Nanobody recognition of ribosomal protein eL8

The target was large ribosomal subunit protein eL8 from Methanococcus maripaludis: MAVYVKFEISQELEEKTAEVVANAEKIKKGANEVTKAVEKGIAKLVVIAQDVQPEEIVAHIPVICDEKGIAYSYSSTKEALGKAAGLEVPTSAIAVVAEGSADELKDLVEKLNGLKA

The starting binder was a nanobody (VHH): QVQLVETGGGLVQPGGSLRLSCTASGFTDDDYVSNWVRQAPGKGLEWLSGISDWGGFKYYADSVKGRFTISRDNAKNTLYLQMNSLQPDDTAVYFCARGEDFGIIESMDYWGQGTQVTVSS

Folding the sequences together gives this model.
């Protein structure tokens, strides 16, 4: 498990993560824009691919999310995350800025926060 | 239009050093990160290093960590790659590229024409 992967997520949670990303009304993509969105406090959920190399590209993201109280989840690969986001290319990270379903996002965030205990 | 132009390539002996430059023009508000990528003869593209748009985050592939240093001068719209301890297997065409992410060649939207670096006795 990569250093920046702070907890394991089930296949069910990975699928729910992908659905929330796919249904989002507004996202930011890539480690740089995700970092900015977290620092500005506009990110509502962050998703990080588990196969990012070198790991330093995303290693700070869980830390700044914890500092800002922003939930984060994982995708198995950069390719899977890009596909979930509707991209034709892989991506290292995604930030959901505007959700498609408030209830789905809230449910996911509660489950993710339960894993950090 | 954004244009990227690499300079500074050439012939160098093993153990030598070169400094590559990449000058950007066609100015816009741009959140792209900058990357260096190389392609050795008969090989695919290899990502080497990336730097954030404001210069605070720098990343390196393991193959060049400790030998190469990325930097930028925003006043000159110029990206640099300082290459030290060069060896024959560093021979390649070196490109600067801009995209939304580090290390993901498929996500790089703008590319320079490349500059040839040849390491040979």
């Amino acid at each position: 498990m990569a250093v920046y992967v702070k907890f394991e997520i089930s296949q069910e949670l990975e699928e729910k993560t992908a659905e929330v990303v796919a249904n989002a009304e507004k996202i930011k993509k890539g480690a740089n824009e995700v970092t900015k969105a977290v620092e500005k406090g506009i990110a509502k959920l962050v998703v990080i691919a588990q196969d990012v190399q070198p790991e330093e590209i995303v290693a700070h993201i869980p830390v700044i999310c914890d500092e800002k109280g922003i939930a984060y989840s994982y995708s198995s690969t950069k390719e899977a995350l890009g596909k979930a986001a509707g991209l034709e290319v892989p991506t290292s990270a995604i930030a959901v800025v505007a959700e498609g379903s408030a209830d789905e996002l809230k449910d996911l965030v509660e489950k993710l926060n339960g894993l950090k205990a | 239009q954004v244009q990227l132009v690499e300079t500074g390539g050439g012939l160098v002996q093993p153990g030598g050093s070169l400094r590559l430059s990449c000058t950007a023009s066609g100015f816009t508000d741009d959140d792209y990160v900058s990357n260096w990528v190389r392609q050795a003869p008969g090989k695919g593209l290899e990502w080497l290093s990336g730097i954030s748009d404001w210069g605070g985050f720098k990343y390196y592939a393991d193959s060049v960590k400790g030998r190469f240093t990325i930097s930028r001068d925003n006043a000159k719209n110029t990206l640099y790659l300082q290459m030290n301890s060069l060896q024959p297997d560093d021979t390649a065409v070196y490109f600067c590229a801009r995209g939304e992410d580090f290390g993901i060649i498929e996500s790089m939207d703008y590319w320079g024409q490349g500059t040839q670096v040849t390491v040979s006795s």

The site included a polar target helix carrying Asn32, Thr35, Lys36 and Glu39, the neighboring Lys29 and Gly30, a patch around Ile57, and a loop spanning Val89 to Ser92. The binder's CDR1 and CDR2 faced the helix, while CDR3 reached across to the loop. Numbering is sequential along each chain rather than by an antibody scheme, and residues belong to the binder unless marked as the target's. All structures were computed, and every verdict on binding is a prediction from the modeled interface, not a measurement.

Round 1. Ile104Asn with Ser107Tyr was predicted to impair binding severely, leaving the starting design as the current lead. In CDR3, Ile104 had rested against target Lys78, Pro90, Thr91 and Ser92, while Ser107 grazed target Val89. The mutant could not be placed reliably. Lost nonpolar packing or crowding by tyrosine could have been responsible.

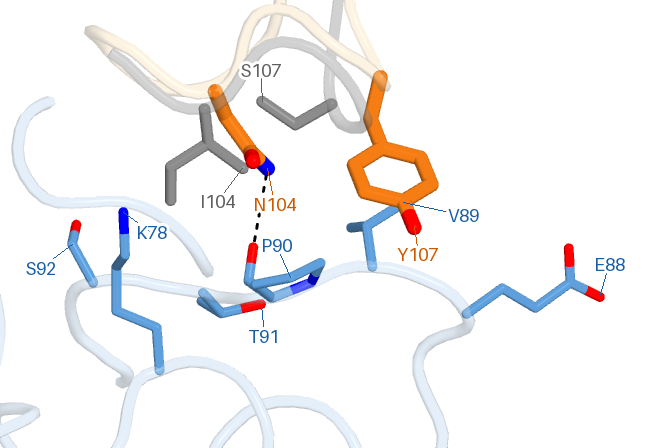
Ile104Asn and Ser107Tyr beside target Lys78 and Glu88 to Ser92, with old side chains gray, new ones orange and target residues blue. Throughout, dashed lines are the polar contacts of just the one model drawn; the text goes by what most predictions agree on, which may be fewer bonds.

Round 2. Asp53Gly, Trp54Tyr, Glu100Phe and Ser107Ala were together computed to be highly favorable, and all entered the current lead. In CDR2, Trp54 had lacked a steady partner, whereas Tyr54 lay against target Thr35 and Lys36 and hydrogen-bonded to target Glu39 and, through its backbone, target Asn32. In CDR3, Phe100 covered target Lys29, Gly30, Val89 and Thr91, and Ala107 settled against target Val89. The broader fit apparently outweighed losing the salt bridges from Asp53 to target Lys36 and from Glu100 to target Lys29, though no mutation could be credited alone.

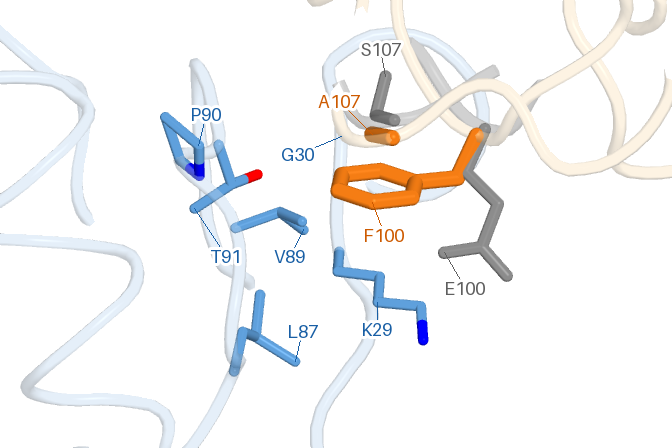
Glu100Phe and Ser107Ala with target Lys29, Gly30, Val89 and Thr91.

Round 3. Asp101Thr and Phe102Tyr gave what was expected to be a much weaker binder, and were dropped. Asp101 had hydrogen-bonded to target Ser92 and to the backbone of target Ala31 and Ser92, while Phe102 met target Ala31 and Ile57. No dependable pose emerged. Threonine may have been unable to replace the carboxylate's hydrogen bonds, or the added ring hydroxyl may have suited its nonpolar neighbors poorly.

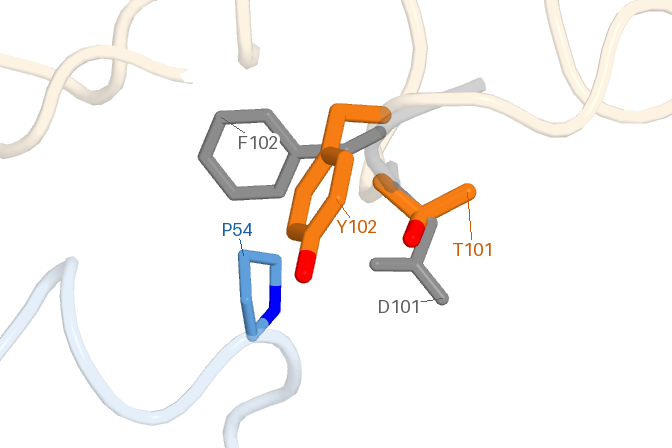
Asp101Thr and Phe102Tyr with target Pro54, the old binder laid onto the new pose.

Round 4. Asp31Arg, Tyr54Arg, Tyr59Met and Phe100Trp were computed to be strongly unfavorable, so the current lead stood. Position 31 in CDR1 lost its salt bridge to target Lys36, and Arg54 kept none of tyrosine's steady contacts. Trp100 retained target Lys29 and Val89 but lost target Gly30 and Thr91, while Met59 preserved packing against target Glu56 and Ile57. Added positive charge near target Lys36 plausibly contributed to the decline.

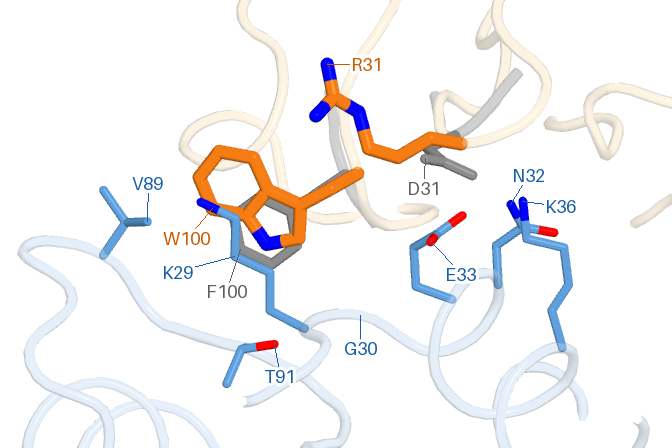
Phe100Trp and Asp31Arg with target Lys29, Asn32, Glu33, Lys36 and Val89.

Round 5. Ser52Ala, Phe100Val, Phe102Tyr and Ala107Ser were predicted to impair binding greatly and were not kept. Val100 reached only target Lys29, and Tyr54 lost its backbone hydrogen bond to target Asn32. Tyr102 and Ser107 kept their predecessors' partners, and Ala52 made fuller contact with target Asn32. Reduced coverage at position 100 was one possible cause among several.

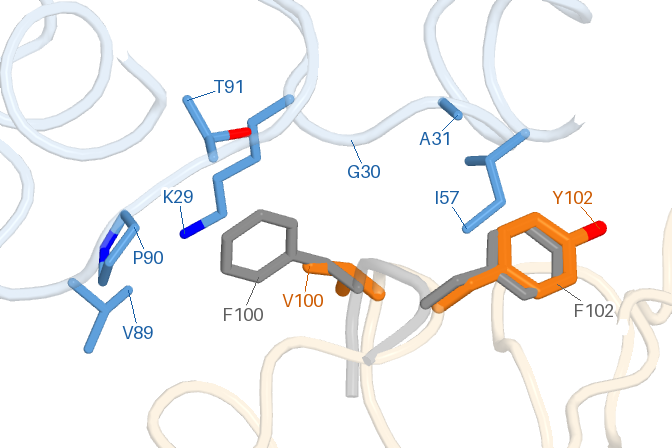
Phe100Val and Phe102Tyr with target Lys29, Ala31, Ile57 and Val89.

Round 6. Tyr32Arg with Tyr54Trp left predicted binding essentially unchanged, and neither was adopted. Position 32 had no steady target contact in either form. Trp54 lacked the hydrogen bond to target Glu39, but bonded to target Asn32 and still covered target Thr35 and Lys36, suggesting that either aromatic ring could serve in this background.

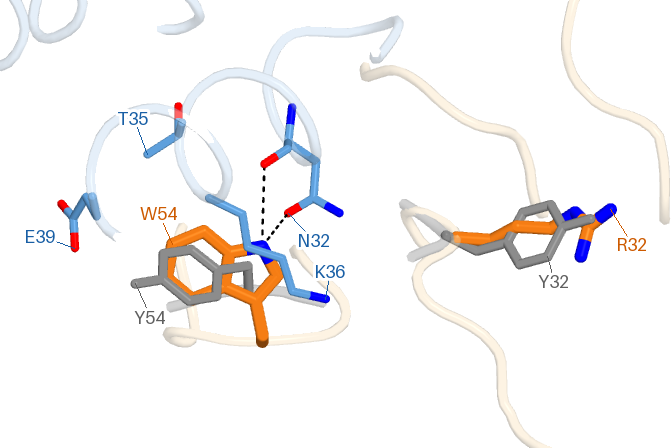
Tyr54Trp and Tyr32Arg with target Asn32, Thr35, Lys36 and Glu39.

Round 7. With Ser52Gln and Ile104Thr, the nanobody was expected to be a far weaker binder, and the current lead was retained. Gln52 pressed more closely on target Asn32. Thr104 kept target Pro90 and hydrogen-bonded to target Lys78 but lost target Thr91, while Glu106 and Ala107 lost packing against the same target loop. New polar contacts seemingly did not compensate for a looser fit there.

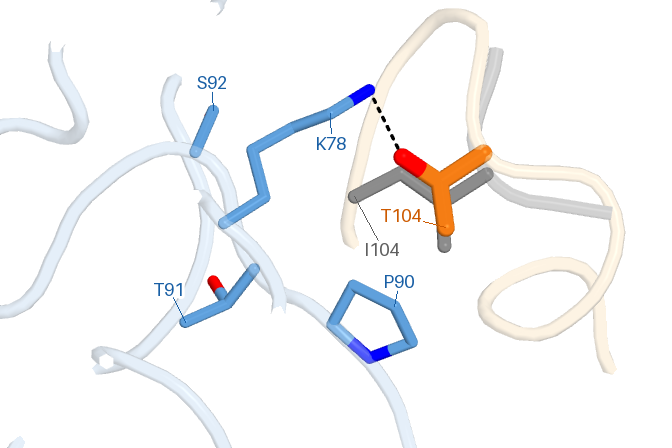
Ile104Thr with target Lys78, Pro90, Thr91 and Ser92.

Round 8. Gly55Lys and Phe100Pro were computed to be about neutral and were not carried forward. Lys55 formed a salt bridge to target Glu39 where glycine had made no steady contact, while Pro100 only brushed target Lys29 to Asn32. Asp30 also gained a salt bridge to target Lys36. Gains along the helix may have offset the loss of phenylalanine's packing.

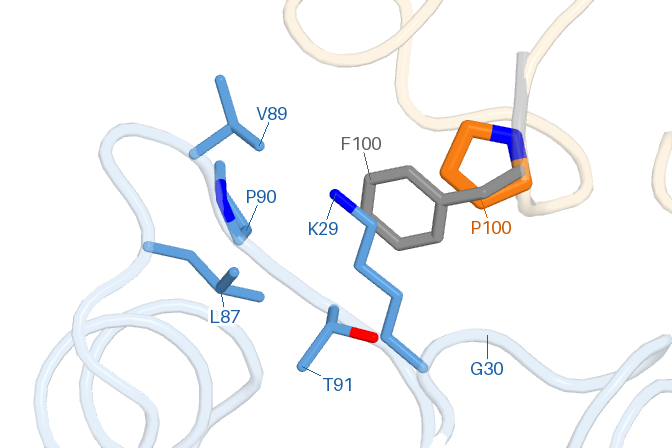
Phe100Pro with target Lys29, Gly30, Val89 and Thr91.

Round 9. Asp30His, Ser52Tyr, Phe100Thr and Phe102Glu were predicted to impair binding sharply and were discarded. Asp30 and Ser52 had only skimmed target Asn32, but the phenylalanines had covered a surface including target Val89 and Ile57. The mutant's placement was uncertain. Putting a carboxylate in the nonpolar setting of Phe102 was one likely penalty.

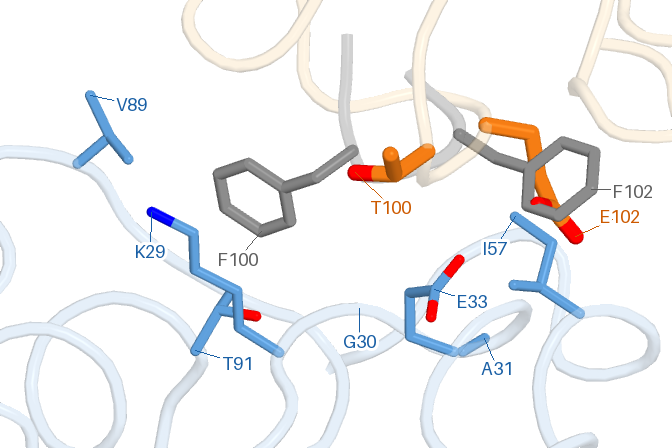
Phe100Thr and Phe102Glu with target Lys29, Ala31, Ile57 and Val89.

Round 10. The combination of Val33Gln, Gly53Ser, Tyr54Gln and Asp101Trp was computed to be very unfavorable and was rejected. It removed Val33 and Tyr54 from the target helix and replaced the hydrogen-bonding carboxylate at 101 with a bulky ring. Any of these could have disrupted the fit, but there was no trustworthy pose to inspect.

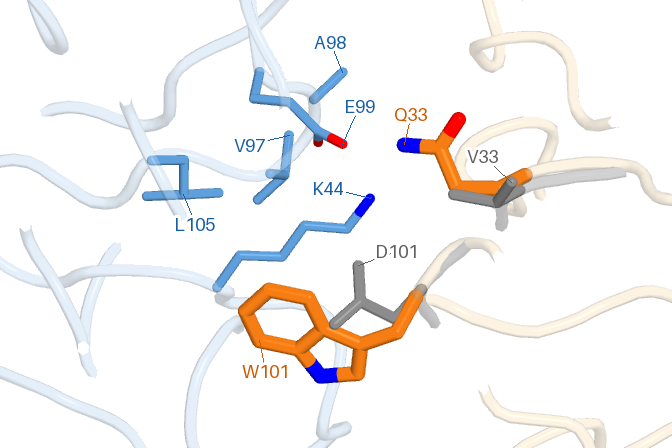
Asp101Trp and Val33Gln with target Lys44, Val97, Ala98, Glu99 and Leu105, the old binder laid onto the new pose.

Round 11. Gly53Asp with Phe100Val was expected to yield a weaker binder, so the current lead remained. Asp53 regained its salt bridge to target Lys36 but sat near the like-charged target Glu33. Asp31 lost its own bridge to that lysine, and Tyr54 lost its hydrogen bonds. Val100 again reached only target Lys29. Both a disturbed polar network and reduced packing may have mattered.

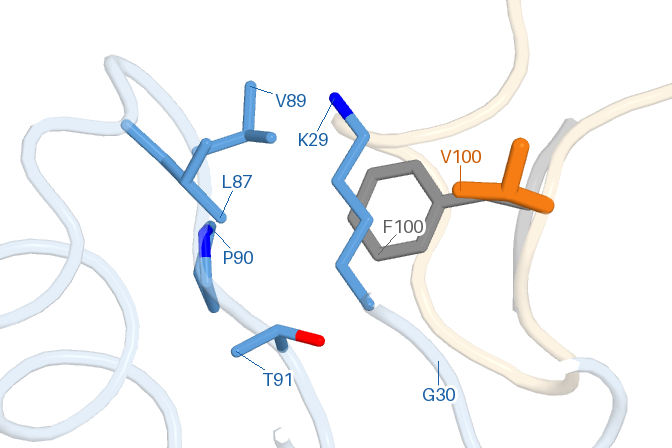
Phe100Val with target Lys29, Gly30, Val89 and Thr91.

Round 12. Gly53Tyr and Ala107Leu were predicted to impair binding heavily and were set aside. Gly53 had lightly touched target Asn32, and Ala107 had fitted against target Val89. The mutant found no convincing pose, perhaps because one or both positions lacked room for a large side chain.

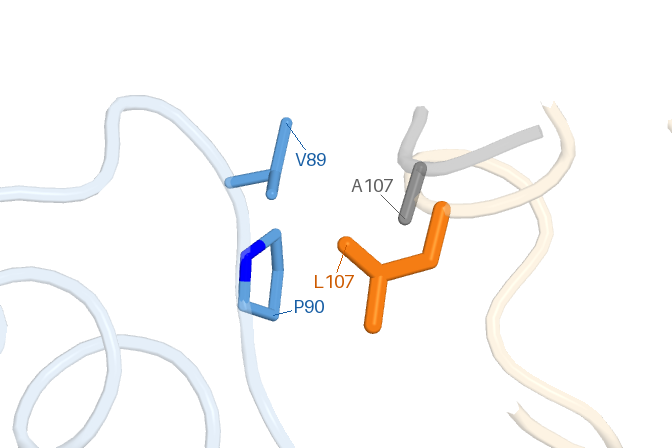
Ala107Leu with target Val89 and Pro90.

Round 13. Asp29Phe, Gly55Lys and Gly103Ala were predicted to improve binding slightly, and all joined the current lead. None of the old residues had held a steady target contact. Lys55 again paired with target Glu39, this time with Phe100 in place. Ala103 grazed target Gln53 and Ile57, Phe29 stayed unengaged, and Ile104 regained target Lys78. The salt bridge was the most evident explanation, although it was not tested alone.

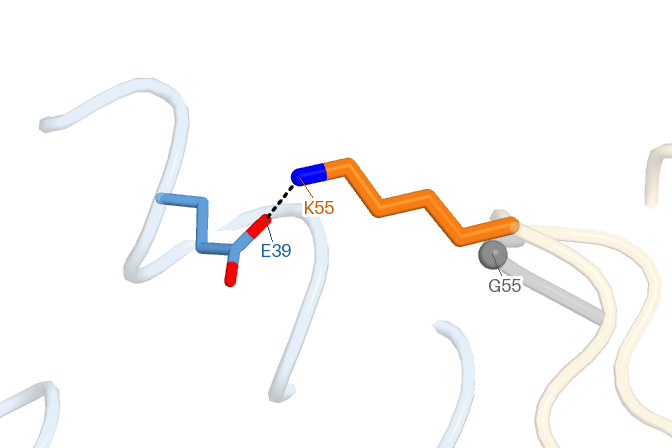
Gly55Lys with target Glu39.

Round 14. Val33His plus Tyr54Glu was computed to be markedly unfavorable and was not retained. His33 leaned more firmly on target Asn32 than valine had. Glu54 formed a salt bridge to target Lys36 but gave up tyrosine's packing and hydrogen bonds, while Asp31 lost its bridge to the same lysine. A charge pair appeared to be a poor substitute for a ring lying along the helix.

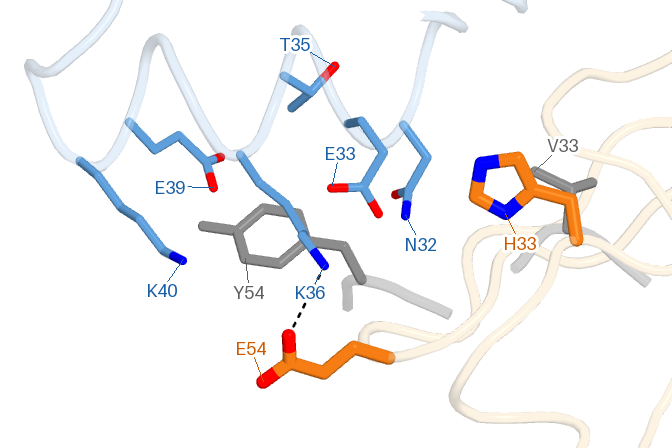
Tyr54Glu and Val33His with target Asn32, Thr35, Lys36 and Glu39.

Round 15. Ser34Met and Ser52Gly gave what was expected to be a slightly stronger binder, which became the current lead. Position 34 had no steady target contact before or after, and Gly52 eased away from target Asn32. Phe102 gained packing on that asparagine, and Ile104 on target Ser92. Asp31 lost both its bridge to target Lys36 and its proximity to target Glu33. The contacts gave no clear cause, though the loops may have resettled.

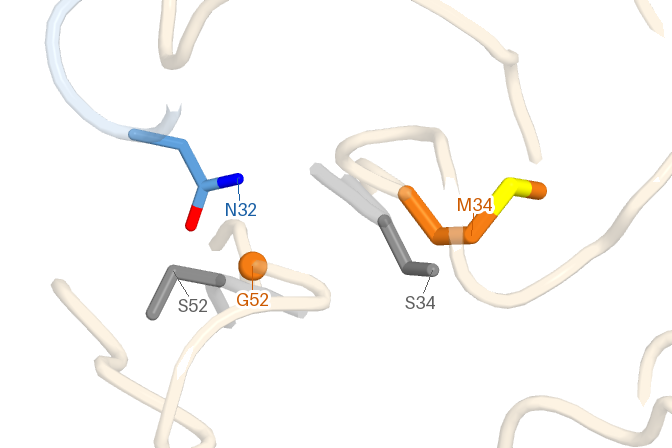
Ser52Gly and Ser34Met with target Asn32.

Round 16. Lys55His with Ile104Leu was predicted to impair binding, and both were dropped. His55 still met target Glu39, but through packing and a hydrogen bond instead of a salt bridge. Leu104 kept target Lys78 and Thr91 while losing target Pro90 and Ser92, and Tyr54 lost part of its hold on the helix. Lysine's charge, isoleucine's branching or both may have made the difference.

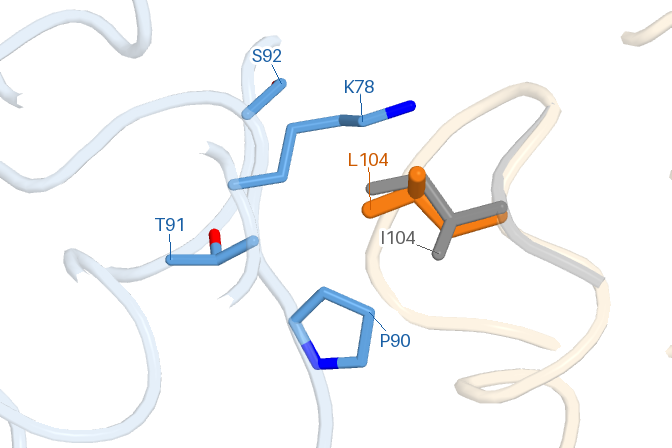
Ile104Leu with target Lys78, Pro90, Thr91 and Ser92.

The best design combined the mutations of rounds 2, 13 and 15. It had a confidently modeled interface and was expected to be a much stronger binder than the start: QVQLVETGGGLVQPGGSLRLSCTASGFTFDDYVMNWVRQAPGKGLEWLSGIGGYKGFKYYADSVKGRFTISRDNAKNTLYLQMNSLQPDDTAVYFCARGFDFAIIEAMDYWGQGTQVTVSS

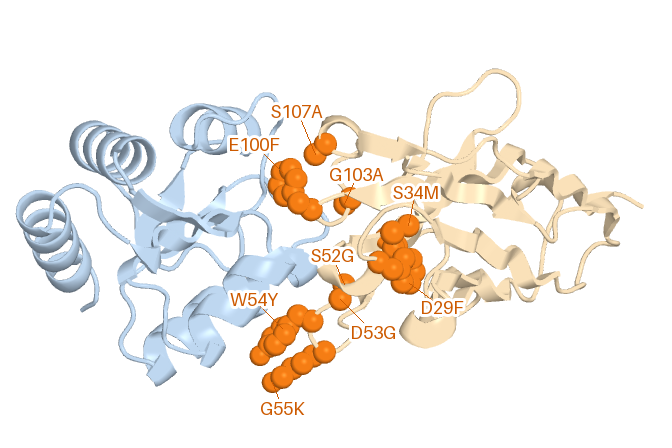
The whole final complex, with the target pale blue, the binder pale orange and side chains that differ from the start as orange spheres.

Along the target helix, the predictions favored an aromatic residue at binder position 54 and a lysine at 55 facing target Glu39. In CDR3 they favored Asp101 for hydrogen bonds to the target backbone, Phe102 against target Ala31 and Ile57, and Ile104 on the target loop. Phe100 gave broad coverage, although proline was tolerated when Lys55 arrived with it. Trp47, Tyr59 and Lys65 held the target's Pro54 to Ile57 patch, but their importance was little tested. Small residues were preferred at 52, 53 and 107. Because mutations always came in groups, these preferences remain inferences. On that evidence, the predictions favored avoiding bulk at the small positions, polar replacements at 102 and 104, and charged residues in place of the ring at 54.